User: The target is a rhodanese domain-containing protein from Bacillota.

Target sequence: MNTISIYELKKISSPIIIDIRDNYSYSISHVKNAINIPYYNLLNNYSHYLNKNKRYYLYCEEGKQSLEISKRLNAFGYDTLSITGGFISFK

Starting nanobody, numbered sequentially: QVQLVESGGGVVQPGRSLRLSCAASGSLSSFDAIGWYRQAPGKQRELVASILTRSGSTNYADSVKGRFTISRDNSKNTMYLQMNSLKPEDTAVYYCYAEIVVGPDDPVPITRTYWGQGTQVTVSS

In silico complex, binder last:
Amino acid sequence: MNTISIYELKKISSPIIIDIRDNYSYSISHVKNAINIPYYNLLNNYSHYLNKNKRYYLYCEEGKQSLEISKRLNAFGYDTLSITGGFISFK
Amino acid sequence: QVQLVESGGGVVQPGRSLRLSCAASGSLSSFDAIGWYRQAPGKQRELVASILTRSGSTNYADSVKGRFTISRDNSKNTMYLQMNSLKPEDTAVYYCYAEIVVGPDDPVPITRTYWGQGTQVTVSS
């Protein structure tokens, strides 16, 4: 499974949330406590940012890019879920 | 919605002072945090100084501690940045900002930040 809804996410205690949008979008508005790791930084350097023993919840603006990268990361043995609908769905 | 307008930027010699002002169209006390960021050419925007509005706690970047002072006047909905002992490294566009937590009782709330348009500060001989 590569996705999670916001409804399901709200049930998780202290989720580690990653905002993969660019720095500018993050600076305007983001999920509280989300960590900003822009898409290309995460794609090129994921072993620097992520621990295989932890679960990460990723979002982009609309959910497409975060789903793509989540599938790639999980193929490398990471534990990631894409937040359905992206940041738009939190609004 | 909320508008922030900076003023007070300019060109000054090293060692001199400037005072930046940021006027808000609404009440500063309605935000959770207010303050100043700056962006030098080729660099990412960095925090300079902030105030947590409920506690009044201030925070400063290490590079400006002891030289810059942030303050506010809630009756004028204006915040200030007093910049003393200016160095060439302080050259940047300075942005005021105001931040609010939207849906604070929500398990996964969001933050929203309002930015001014920026005011240029240039420190050069």

Expert: All structures and effects here come from computational prediction, with nothing measured in a lab.

User: The first step is Pro109Asn, in the binder's CDR3 loop. The proline rests against target Lys32, and their backbones share a hydrogen bond.

Expert: Predicted affinity decreases, and the variant has no reliable pose. Proline's ring may hold the loop in shape for that bond.

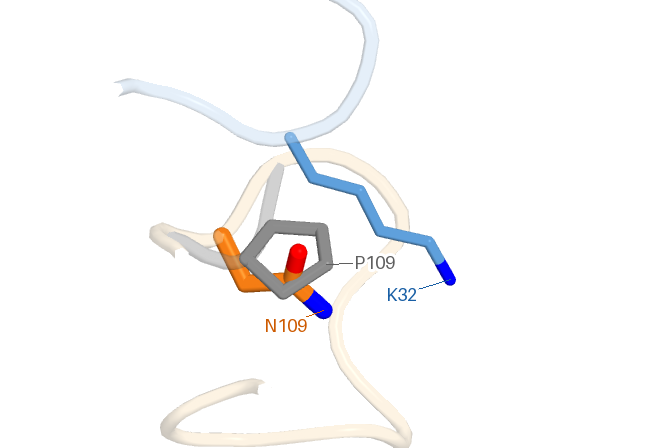
Pro109Asn beside Lys32, with the old side chain gray, the new one orange and target residues blue. Each close-up shows one of several predicted models, with close polar atoms joined by dashes; the text goes by what most predictions agree on, which may be fewer bonds.

User: What about Val108Thr? This valine sits against target Lys10 and Phe90.

Expert: Computed binding goes down sharply, and the binder's placement becomes uncertain. Threonine keeps valine's shape while swapping a methyl for a hydroxyl, but no contacts explain why that costs so much.

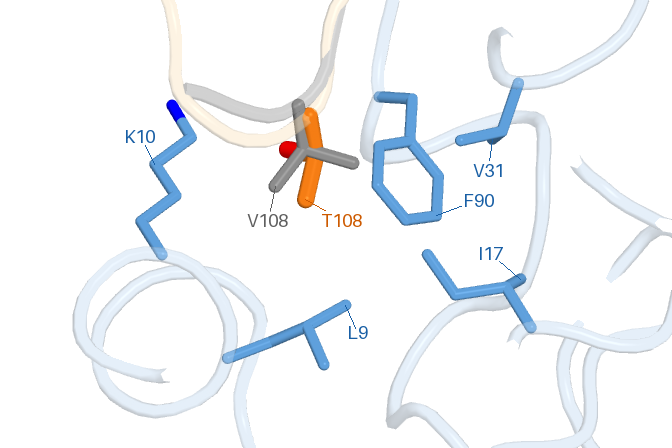
Val108Thr among target Leu9, Lys10, Ile17, Val31 and Phe90.

User: And Val101Thr, earlier in CDR3, where valine touches target Lys32?

Expert: It scores above the start and becomes the incumbent. Thr101 only grazes Lys32. Binder Pro107 gains target Ile6 and Tyr7, and binder Thr111 packs against target His30. Meanwhile binder Asp106 and Val108 lose target Lys10, and Thr111 loses its bond to target Ser29. The benefit may come from the loop resettling.

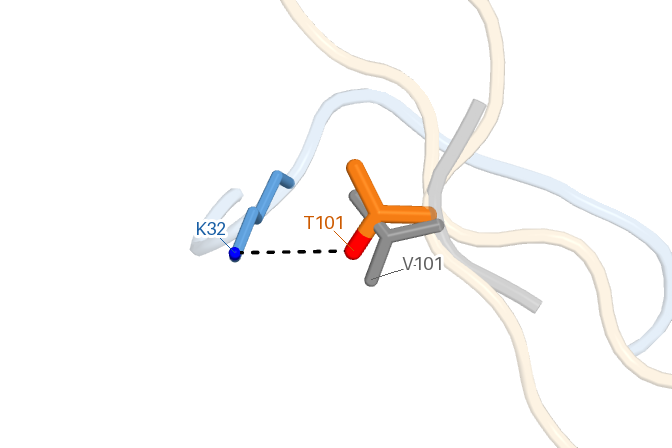
Val101Thr beside target Lys32.

User: Next is Pro107Glu. The proline now lies against target Ile6, Tyr7 and Lys10.

Expert: This is expected to reduce affinity greatly. Glutamate merely brushes target Lys10 and Phe90. Binder residues 106 and 108 regain Lys10, but binder Arg112 loses its bond to target Ile28. Giving up proline's packing with little in return probably hurts.

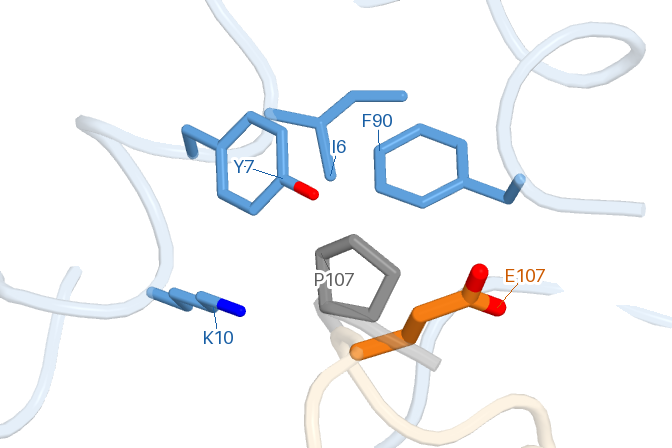
Pro107Glu near target Ile6, Tyr7, Lys10 and Phe90.

User: How does Thr113Gln fare? The threonine's backbone pairs with that of target Ile28.

Expert: It scores far below the incumbent, with no dependable pose. Glutamine has the same backbone groups, so the loss may reflect threonine's branched side chain, which favors an extended conformation suited to pairing.

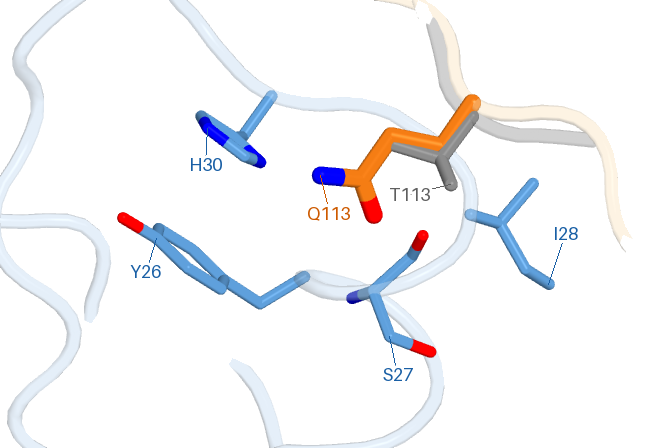
Thr113Gln near target Tyr26, Ser27, Ile28 and His30.

User: Its neighbor Arg112 hydrogen-bonds to the backbone of target Ile28. What does Arg112Phe do?

Expert: Predicted affinity decreases steeply, and no convincing complex forms. Phenylalanine's ring cannot donate a hydrogen bond, which may remove an anchor.

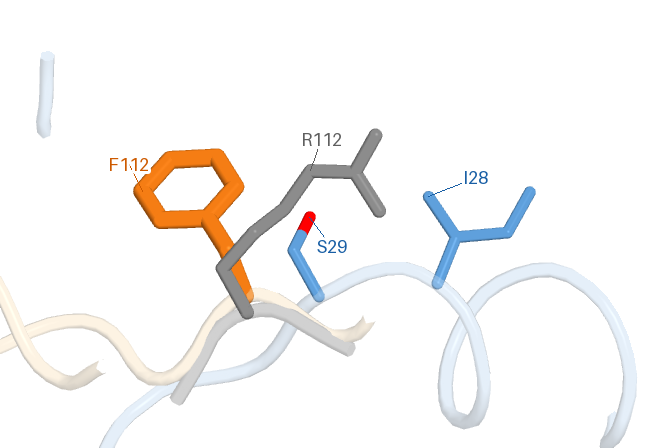
Arg112Phe beside target Ile28 and Ser29.

User: In the incumbent, binder Asp106 has no lasting contact with the target. What about Asp106Arg?

Expert: It badly underperforms in silico, leaving the pose unresolved. No lost contact accounts for this, though the short aspartate may help shape the loop.

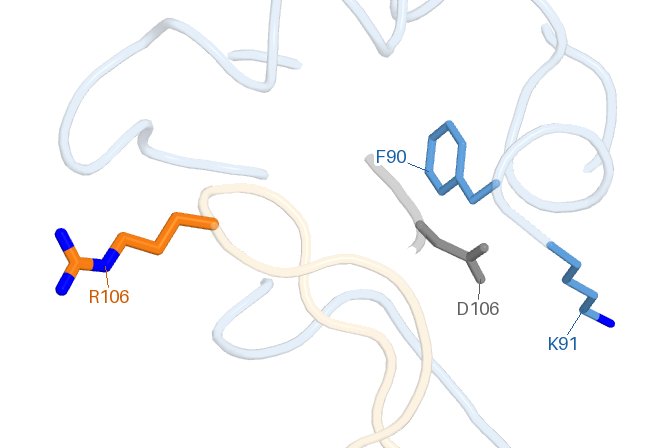
Asp106Arg laid onto the earlier design's pose, near target Phe90 and Lys91.

User: Then comes Ile110Thr. The isoleucine nestles against target His30, Val31 and Phe87.

Expert: Computed binding goes down heavily, and the docking is no longer trustworthy. A smaller, polar threonine probably cannot cover this largely hydrophobic patch.

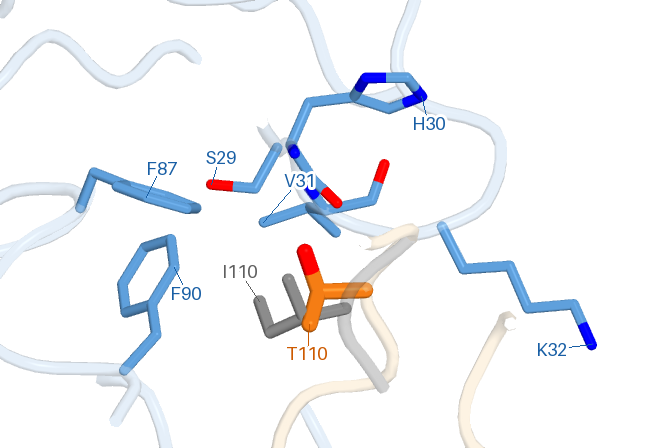
Ile110Thr laid onto the earlier design's pose, near target His30, Val31, Phe87 and Phe90.

User: And Thr111Val? The threonine touches target His30 and pairs with its backbone.

Expert: This is expected to enhance affinity, so the incumbent is now Val101Thr/Thr111Val. Val111 keeps both interactions, packs against target Lys32 and bonds through its backbone to target Ser29. Binder Asp106 and Val108 return to target Lys10, while binder Pro107 leaves target Ile6 and Tyr7. Valine likely preserves the extended backbone and offers a better surface for lysine's hydrocarbon stem.

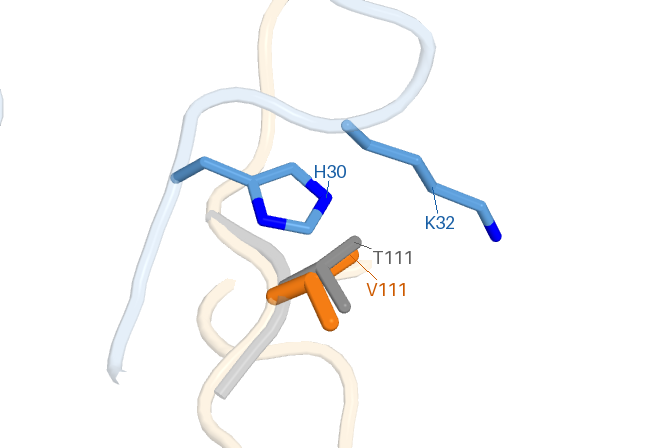
Thr111Val beside target His30 and Lys32.

User: Binder Val108 now touches target Leu9, Lys10 and Phe90. What happens with Val108Trp?

Expert: It scores below the incumbent. Tryptophan keeps those partners and adds target Pro15, Ile17 and Val31, while binder Asp106 loses its salt bridge to Lys10. The bulky ring may strain the loop, offsetting the extra packing.

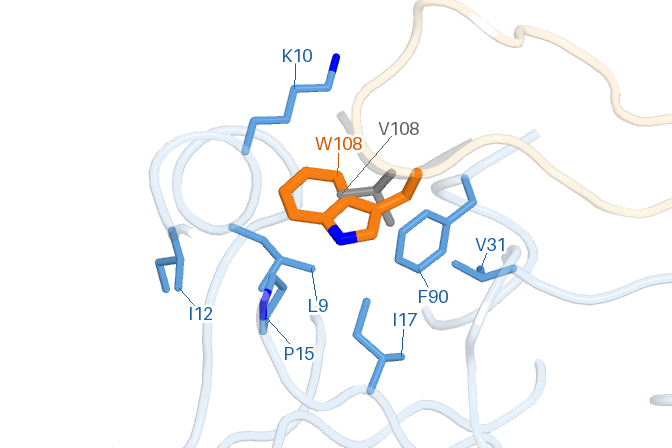
Val108Trp among target Leu9, Lys10, Ile12, Pro15, Ile17, Val31 and Phe90.

User: What does Pro107Glu do in this background, where the proline touches only target Lys10?

Expert: Predicted affinity again decreases sharply. Glutamate hardly reaches target Lys10 or Phe90, and Asp106's salt bridge disappears, although binder Thr101 settles against target Lys32. A nearby lysine apparently does not guarantee an acid a partner.

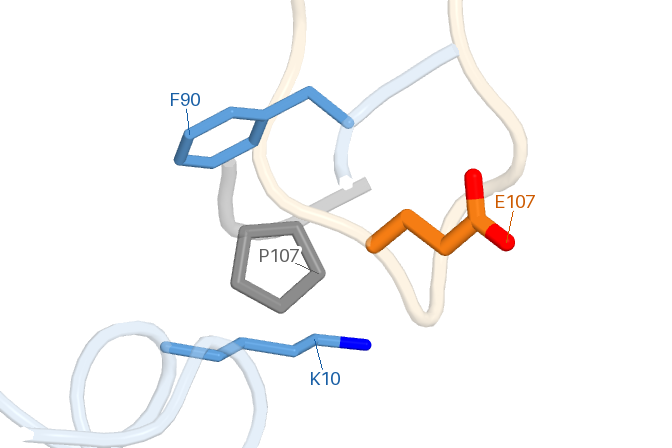
Pro107Glu near target Lys10 and Phe90, with the old binder laid onto the new pose.

User: How about Pro109Arg? The proline still has its packing and backbone bond with target Lys32.

Expert: It scores well below the incumbent. The backbone bond survives, but the packing goes, even as binder Thr101 picks up Lys32. As with asparagine, losing the rigid ring is a plausible cause.

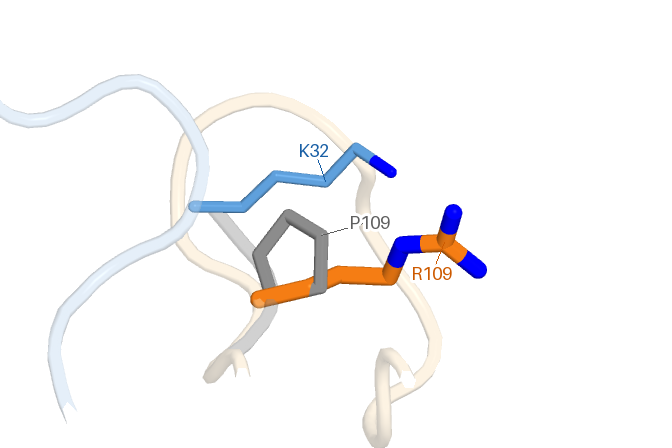
Pro109Arg beside target Lys32.

User: And Val108Asn, replacing the valine against target Leu9, Lys10 and Phe90?

Expert: Computed binding is essentially unchanged, and the incumbent stays. Asparagine retains only Phe90, and Asp106's salt bridge is lost. The contacts don't explain this tolerance, but polarity alone seems not to account for threonine's result, obtained in a different background.

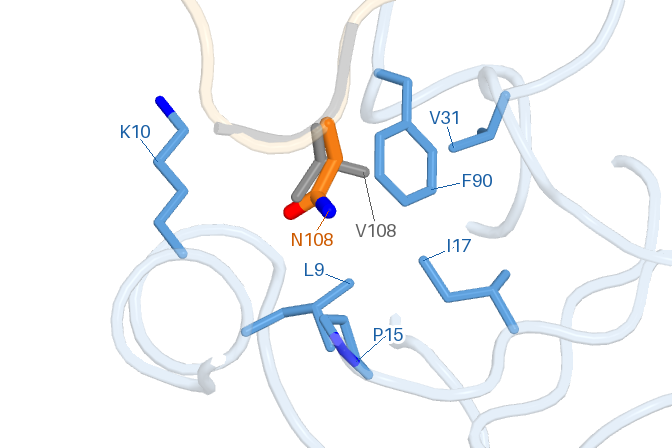
Val108Asn among target Leu9, Lys10, Pro15, Ile17, Val31 and Phe90.

User: Next is Pro107Arg, at the proline resting on target Lys10.

Expert: It outperforms the incumbent in silico and is carried forward with Val101Thr/Thr111Val. Arginine packs against target Ile6 and Phe90 and hydrogen-bonds to the backbones of target Ser89 and Lys91. Binder Asp106 trades its salt bridge for contact with target Tyr7. Arginine's reach and hydrogen-bond donors probably suit the carbonyls at the target chain's end, to which glutamate cannot donate.

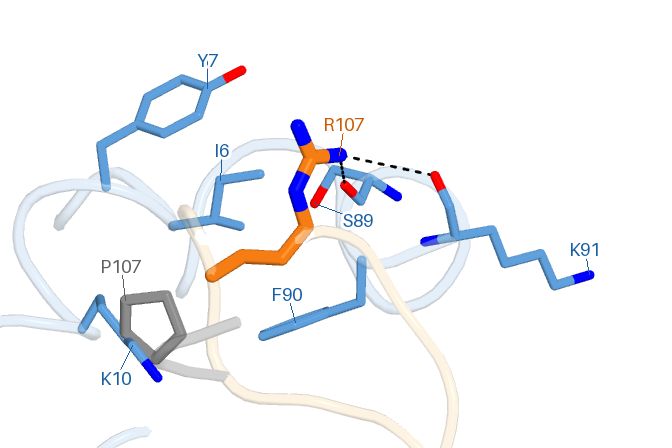
Pro107Arg near target Ile6, Ser89, Phe90 and Lys91, with the old binder laid onto the new pose.

User: What about Pro109Gln, where proline's contacts with target Lys32 remain as before?

Expert: Computed binding goes down a long way. Glutamine keeps both contacts and adds a hydrogen bond to Lys32. However, binder Arg107 loses target Ile6 and Ser89, and binder Asp106 loses target Tyr7. This suggests that proline positions the residues before it.

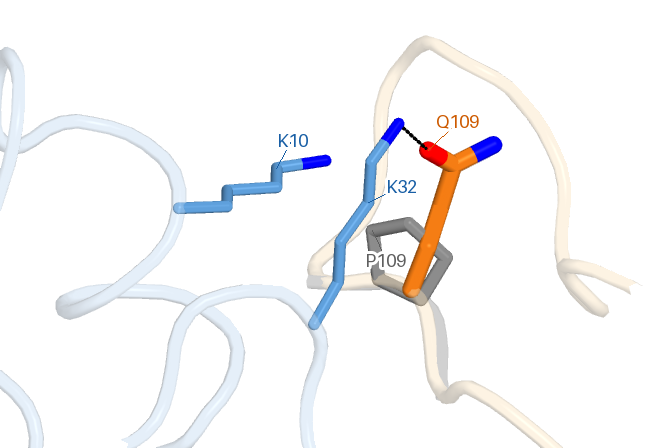
Pro109Gln near target Lys10 and Lys32.

User: And Val108Pro? The valine now fits against target Leu9, Lys10, Val31 and Phe90.

Expert: This is expected to reduce affinity severely, and no clear pose emerges. A second proline directly before binder Pro109 may force an unsuitable backbone shape.

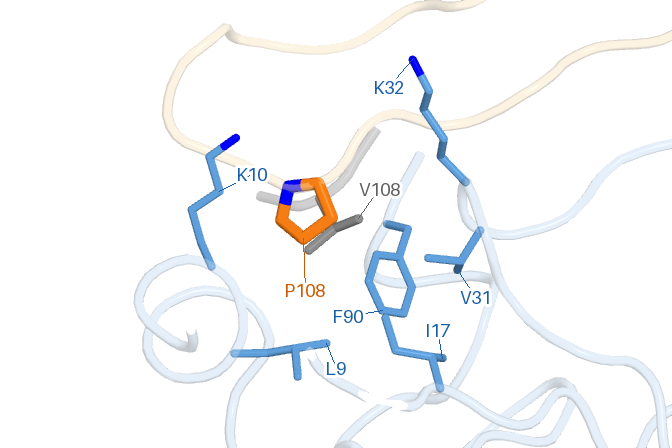
Val108Pro laid onto the earlier design's pose, near target Leu9, Lys10, Val31 and Phe90.

User: How does Asp106Gln do, with the aspartate now leaning on target Tyr7?

Expert: It scores far below the incumbent and has no settled pose. Both replacements here are longer and lack the negative charge, so either property could matter, perhaps for loop shape.

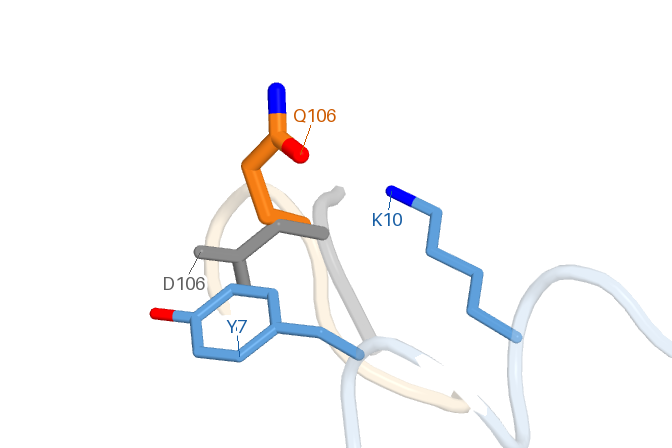
Asp106Gln near target Tyr7 and Lys10.

User: Which design comes out best, and what does this target want?

Expert: Val101Thr/Pro107Arg/Thr111Val scores far above the start and has a confidently predicted interface.

Final sequence: QVQLVESGGGVVQPGRSLRLSCAASGSLSSFDAIGWYRQAPGKQRELVASILTRSGSTNYADSVKGRFTISRDNSKNTMYLQMNSLKPEDTAVYYCYAEITVGPDDRVPIVRTYWGQGTQVTVSS

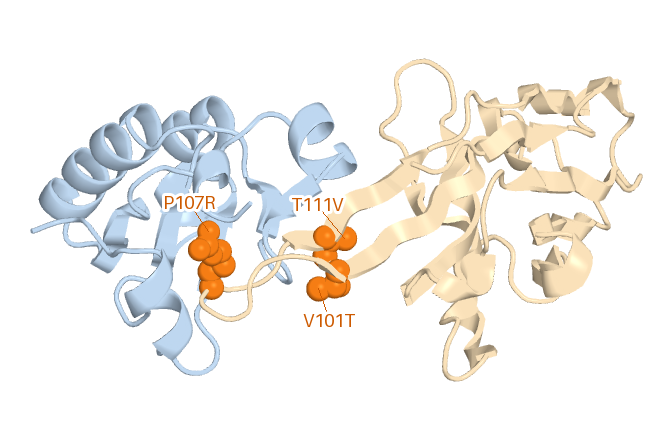
The final complex, with the target pale blue, the binder pale orange and side chains that differ from the start as orange spheres.

The predictions favor an extended CDR3 running along target residues 28 to 32, with backbone bonds from binder Pro109, Val111 and Thr113. Framework Trp115 adds a bond to the backbone of target Ser27. The preferred side chains are rigid proline at binder position 109, hydrophobic isoleucine at 110 against target Val31, Phe87 and Phe90, and branched valine and threonine at 111 and 113.

They also favor binder Arg107 reaching the target's terminal backbone, threonine at 101, and keeping Asp106 and Arg112. Valine suits 108, though asparagine scores similarly in the one background tried.

The changes they disfavor are glutamate at 107, threonine, tryptophan or proline at 108, threonine at 110, phenylalanine at 112, glutamine at 113, and every tested replacement of Asp106 or Pro109. Extra contacts, as with Trp108 and Gln109, do not by themselves raise predicted affinity.